Editing a minibinder against HPr

The target was HPr from Desulfovibrionales, a small phosphocarrier protein of the kind that relays phosphoryl groups in bacteria.

Target sequence: MNTTDAITKQVYIRNELGLHARPAAQIAQEAAKFSAHIKLKVGDMEADAKSVLDILSLAAARGKSITLQAHGQDAEKAVGHLERFFLDGFGES

Starting binder, 84 residues: SDEAKIAKVDRQAKNLVINIKGLKEEDDETTRHLLVKEMFERIEEVKGLIAAVGDQSDPRIVQAKADLVQVKKELKEVDAELNQ

In silico complex, binder last:
Amino acid sequence: MNTTDAITKQVYIRNELGLHARPAAQIAQEAAKFSAHIKLKVGDMEADAKSVLDILSLAAARGKSITLQAHGQDAEKAVGHLERFFLDGFGES
Amino acid sequence: SDEAKIAKVDRQAKNLVINIKGLKEEDDETTRHLLVKEMFERIEEVKGLIAAVGDQSDPRIVQAKADLVQVKKELKEVDAELNQ
């Protein structure tokens, strides 16, 4: 596996309450559908996108820019899927 | 280093304390079930980290041990409520 094959995109928090427990759990559930290793990065902080507790530790508020990064066989599908989830504001206003 | 291990234990134990409070306030069943499962797993991970620390008398390690006991107790209560 070549580590230079990572797929990276910038995503943004659009919902009012940000990355609280409900969207964190939804992200983790959606990420778990893929075999890729998926990370969310905010500044120096890094979270496993398949871990609710890791995601919550980012404490990302509305308007925050997050680096979505994945590598693995289905990394491109994983990033695309999660990007749409961020664009939809996790189904919240 | 031992300081790096202690700092990680301290951070993760404090995060568990914060998240048990949030869990008790969470009304979404799916979110509650996922948090309970992950928190049990994280407690065991932190216990493993504590075991690897050389200075077992560090106040942060002593506090982390106490926090894990209390969080686990509260987590079992929430888990029991979810299964009723």

The site comprised the target's helical Ala21, Arg22, Ala25, Val52, Leu53, Leu56 and Ser57, plus loop residues Leu17, His20 and Ala59. The starting binder engaged it mainly through helix 2, with Glu38, Met39 and Arg42 gathered around target Leu53. All structures and binding effects here were computed, and none was measured. Every edit was made in the binder.

1. The takeaway for p.Thr30Asn with p.Thr31Glu, both in helix 2, was that predicted binding deteriorated. Thr31 had nestled against target Ala21, Arg22 and Ala25; Glu31 kept only the first two, while Asn30 lost a faint contact with target Gln29. Helix 1 gained contacts as helix 2 shed others, so the larger, charged glutamate may have unsettled the fit.

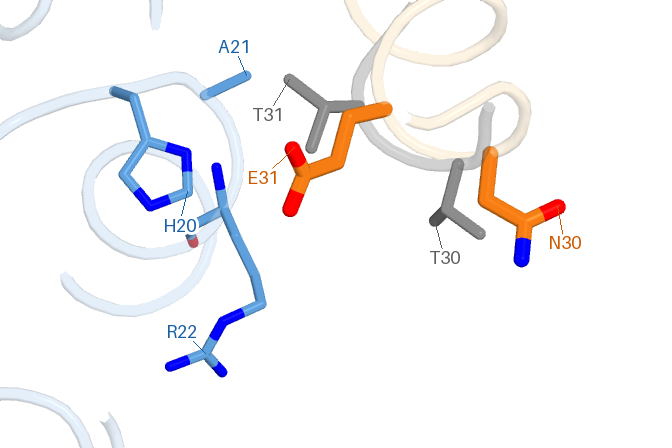
Edits p.Thr31Glu and p.Thr30Asn near target His20, Ala21 and Arg22, with the old binder laid onto the new pose, old side chains gray, new ones orange and target residues blue. In every panel, a dashed line is a polar contact in that particular model; some don't hold up in repeat predictions, and the text doesn't count them.

2. Swapped into the starting design, p.Leu16Val and p.Glu26Asn impaired modelled binding. In helix 1, either side chain at position 16 only grazed target Leu53. In the loop, Asn26 lost the light contact Glu26 had made with target Arg22. Removing a negative charge near that arginine might have mattered, though such small contact changes explained little.

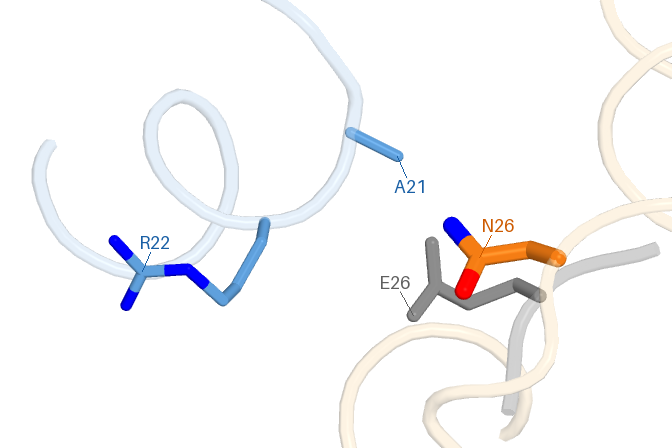
Edit p.Glu26Asn beside target Ala21 and Arg22.

3. Relative to the starting design, p.His33Arg and p.Leu35Val made the predicted interaction stronger. Both lay in helix 2, where position 33 had no lasting target contact before or after. The shorter Val35 traded leucine's firm contact with target Val52 for light ones with Val52 and Leu53. The contacts did not explain the gain. Both edits were carried forward.

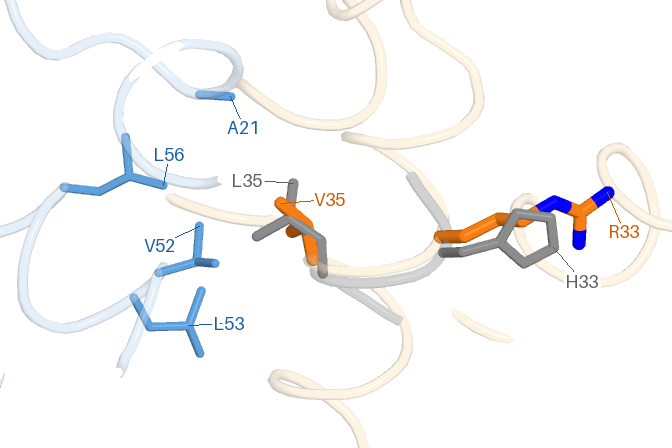
Edits p.Leu35Val and p.His33Arg, with target Ala21, Val52, Leu53 and Leu56.

4. For p.Glu38Gln with p.Arg42Val, the predicted binding outlook was strongly negative. Glu38 had hydrogen-bonded to target Ser51 and the backbone of Val52 and Leu53, while Arg42 lay against target Leu53 and formed a salt bridge with Asp54. The mutant could not be docked reliably, perhaps because glutamine lacked the charge and valine both the charge and the reach.

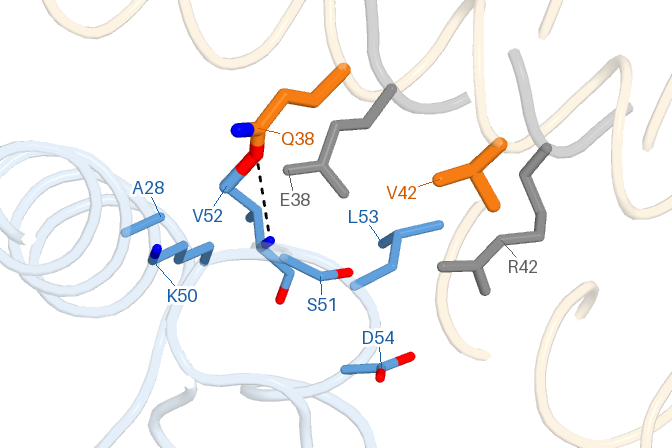
Edits p.Glu38Gln and p.Arg42Val, with target Ala28 and Lys50 through Asp54.

5. The affinity of the p.Glu38Gln, p.Arg42Asp mutant was estimated to be far below that of the best design so far. Again no dependable complex emerged. Aspartate would put a negative charge where arginine had paired with target Asp54, although the glutamine shared with the previous mutant could also have been responsible.

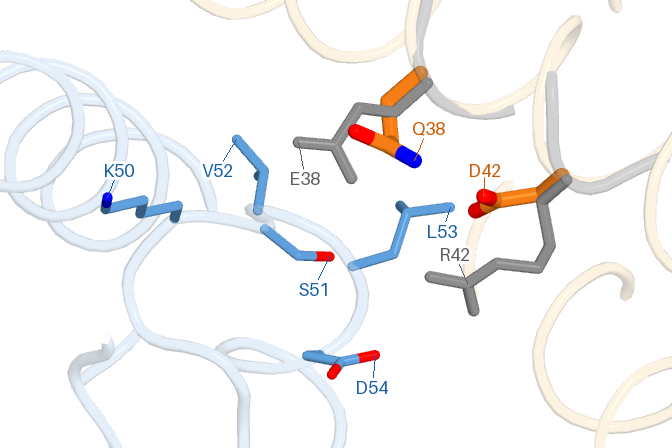
Edits p.Glu38Gln and p.Arg42Asp laid onto the earlier design's pose, near target Lys50 through Asp54.

6. The takeaway for p.Thr30Glu with p.Val53Ala was that computed binding held about steady. Glu30 turned a glancing contact with target Gln29 into a hydrogen bond, while the binder's loop position 53 made no stable contact either way. A bond at the rim, where water competes, may be worth little. Neither edit was kept.

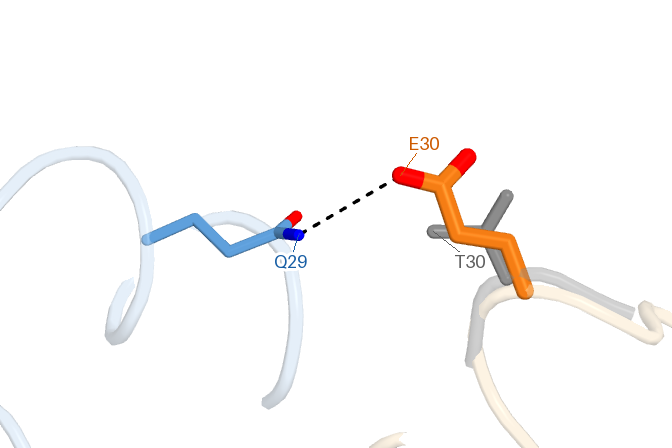
Edit p.Thr30Glu beside target Gln29.

7. Introduced into the best design so far, p.Leu16Lys and p.Glu26Gln severely impaired predicted binding. Leu16 had brushed target Leu53, and Glu26 had brushed target Ala21 and Arg22; the mutant had no trustworthy placement. Those light contacts hardly accounted for the loss, but adding a positive charge and removing a negative one may have been unfavorable near target Arg22.

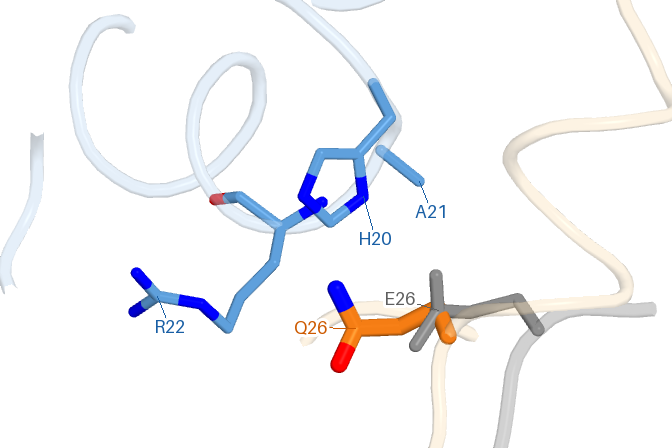
Edit p.Glu26Gln near target His20, Ala21 and Arg22.

8. Relative to the best design so far, p.Glu38Asp and p.Arg42Gln made the modelled interaction much weaker, leaving the binder's position uncertain. Aspartate kept the charge of Glu38 on a shorter arm, and glutamine could not reproduce the salt bridge to target Asp54. Both would also offer less aliphatic surface to target Leu53.

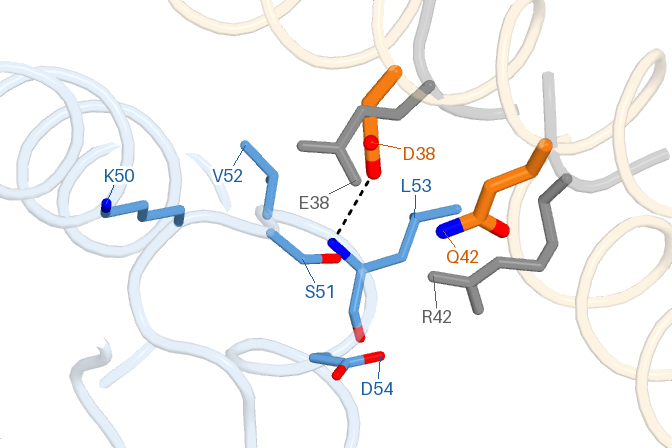
Edits p.Glu38Asp and p.Arg42Gln near target Lys50 through Asp54.

9. For p.Ile20Met with p.Glu38Lys, the predicted binding outlook was positive. Position 20, in helix 1, had no steady target contact in either form. Lys38 gave up glutamate's hydrogen bonds but still rested against target Val52 and Leu53, suggesting that a long aliphatic stem could suffice. Helix 2 lost contact with target Ala25, while binder Asn15 and Ile18 reached target Ser57 and binder Asn19 bonded to the Leu53 backbone. Both edits were kept, with their shares of the gain unresolved.

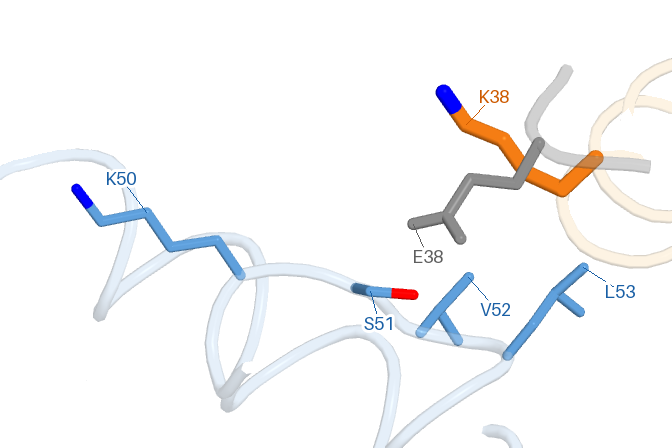
Edit p.Glu38Lys near target Lys50, Ser51, Val52 and Leu53.

10. The p.Lys38Gln, p.Arg42Phe mutant's estimated affinity was much lower than that of the best design so far. Two long, positive side chains had flanked target Leu53, with Arg42 also pairing with target Asp54. No reliable arrangement was found without them. Phenylalanine offered a greasy surface, but perhaps of the wrong shape, and no charge.

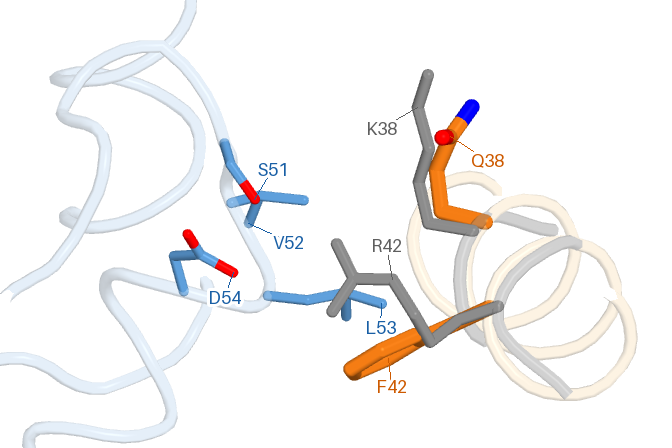
Edits p.Arg42Phe and p.Lys38Gln laid onto the earlier design's pose, near target Ser51 through Asp54.

11. The takeaway for p.Asn15Leu with p.Glu26His was that predicted binding deteriorated sharply. By now Glu26 hydrogen-bonded to target His20 and the backbone of Ala21 and Arg22, near the start of a helix, where carboxylates are generally welcome. His26 lost these bonds and leaned on target Leu17, although binder Asp27 picked up His20. In helix 1, Leu15 only skimmed target Ser57, which Asn15 had contacted firmly. Either loss could have contributed.

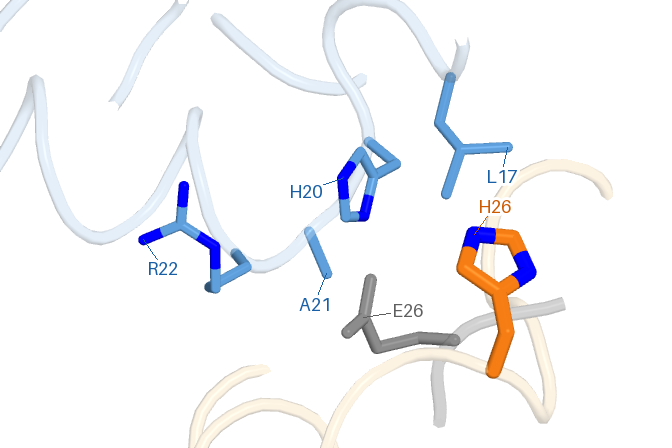
Edit p.Glu26His with target Leu17, His20, Ala21 and Arg22.

12. Placed in the best design so far, p.Lys38Phe and p.Met39Trp greatly impaired computed binding, and no credible complex remained. Lys38 and Met39 had both fitted against target Leu53, with lysine also meeting Val52. Rigid aromatic rings may have crowded a patch that flexible chains could mold around.

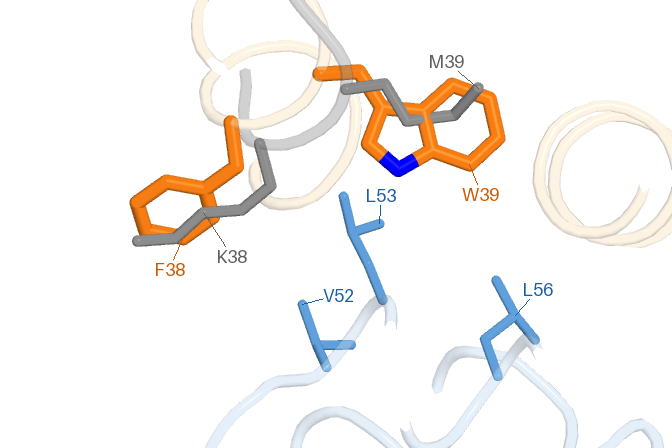
Edits p.Lys38Phe and p.Met39Trp laid onto the earlier design's pose, near target Val52, Leu53 and Leu56.

13. Relative to the best design so far, p.Lys5Leu and p.Ile18Leu, both in helix 1, made the predicted interaction stronger. Position 5 stayed out of steady contact, and Leu18 met target Ser57 as isoleucine had. Binder Gly22 gained a backbone-to-backbone hydrogen bond with target Ala21, binder Lys24 settled against target His20, and binder Glu26 exchanged its His20 and Ala21 contacts for Leu17. Leucine's preference for helices may have helped seat this region. Both edits were carried forward.

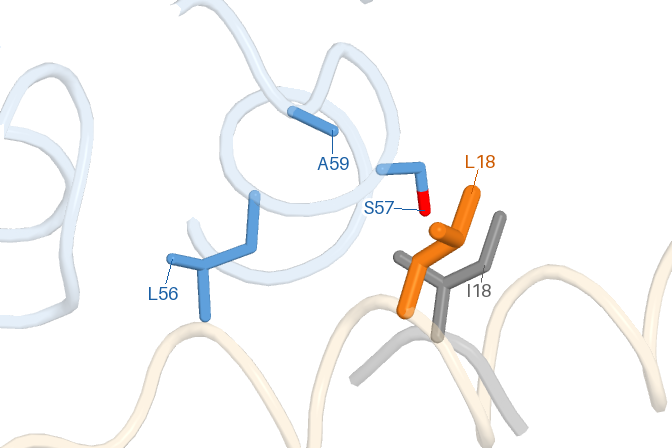
Edit p.Ile18Leu near target Leu56, Ser57 and Ala59.

14. For p.Asn19Asp with p.Gly22Tyr, both in helix 1, the predicted binding outlook was very poor, with no dependable docking. Asn19 had hydrogen-bonded to target Ser57 and the Leu53 backbone; aspartate lacks its donor group. Gly22 had come close enough to target Ala21 for their backbones to bond, probably leaving little room for tyrosine.

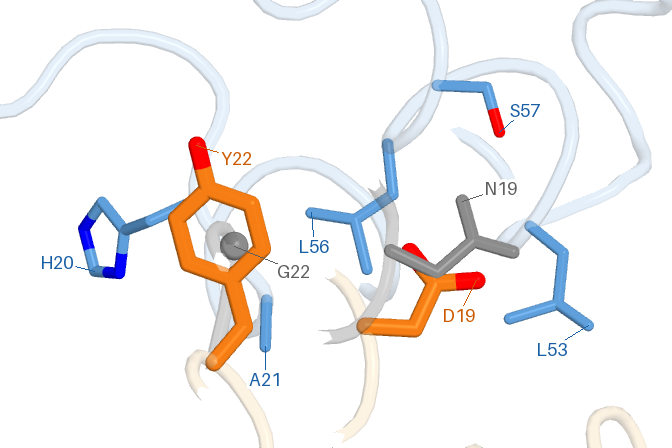
Edits p.Asn19Asp and p.Gly22Tyr with target His20, Ala21, Leu53, Leu56 and Ser57.

15. The p.Lys24Asn, p.Asp27Trp mutant's affinity was estimated to be far lower than that of the best design so far. In the loop, Lys24 had lain against target His20, and Asp27 had hydrogen-bonded to His20 and the Arg22 backbone. The mutant could not be placed with confidence. Tryptophan probably could not replace the compact carboxylate, and asparagine may have fallen short of His20.

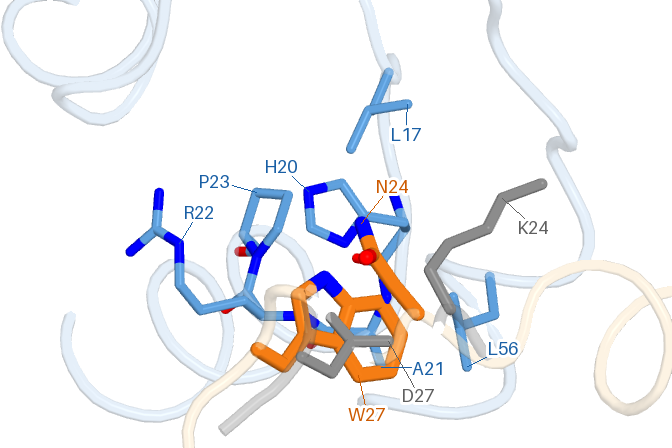
Edits p.Asp27Trp and p.Lys24Asn laid onto the earlier design's pose, near target Leu17, His20 through Pro23, and Leu56.

16. The takeaway for p.Asp27Ser with p.Lys38Asp was that modelled binding deteriorated greatly. Ser27 held none of aspartate's contacts with target His20, Ala21 and Arg22. Asp38 hydrogen-bonded to the backbone of target Val52 and Leu53, and binder Arg42 regained a salt bridge to target Asp54 that had lapsed. However, the binder shifted, and helix 1 lost contacts with target Ser57 and the Leu53 backbone. The new bonds apparently could not compensate.

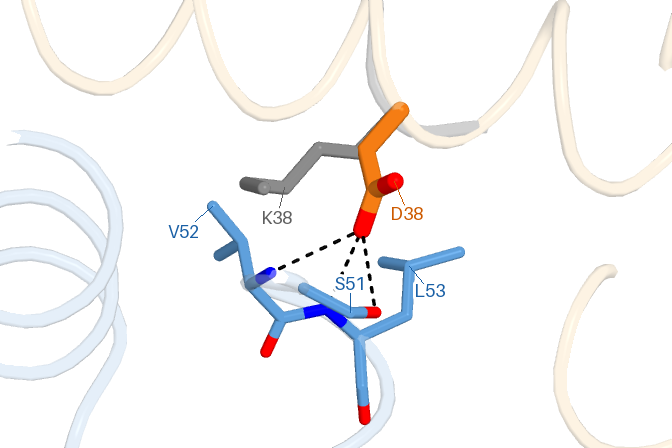
Edit p.Lys38Asp near target Ser51, Val52 and Leu53, with the old binder laid onto the new pose.

The best design overall was mutant 13, carrying p.Lys5Leu, p.Ile18Leu, p.Ile20Met, p.His33Arg, p.Leu35Val and p.Glu38Lys. Its interface was modelled confidently, and its predicted binding was far better than that of the start.

Final sequence: SDEALIAKVDRQAKNLVLNMKGLKEEDDETTRRLVVKKMFERIEEVKGLIAAVGDQSDPRIVQAKADLVQVKKELKEVDAELNQ

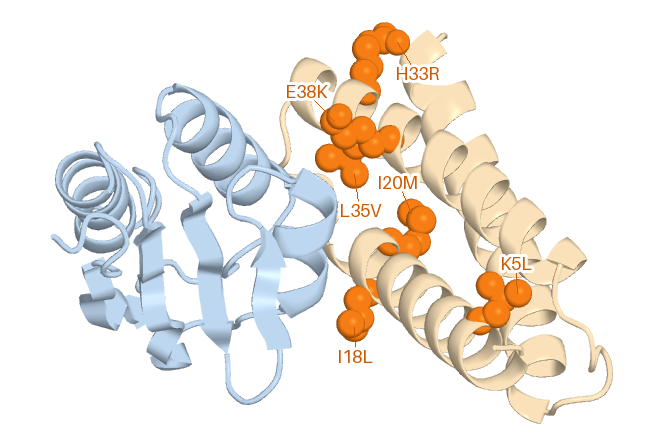
The whole final complex, with the target pale blue, the binder pale orange and side chains that differ from the start as orange spheres.

The predictions favored a binder that gripped two patches. At the first, long, flexible Lys38, Met39 and Arg42 surrounded target Leu53, and small, nonpolar Val35 met target Leu56. From helix 1, the Asn19 amide bonded to the target's Leu53 backbone and Ser57, with compact Asn15 and aliphatic Leu18 also against that serine. At the second patch, around target His20, Ala21 and Arg22, they favored a tiny Gly22, a long Lys24, acidic Glu26 and Asp27, and a small Thr31.

They disfavored aromatic bulk at binder positions 22, 27, 38 and 39, loss of either of those loop acids, and replacement of Asn19 or Arg42. Because edits came in pairs, these preferences remained inferences; Arg42, for example, was never changed without position 38. Above all, the predictions favored keeping helix 1 and the loop seated on the target over adding hydrogen bonds from helix 2.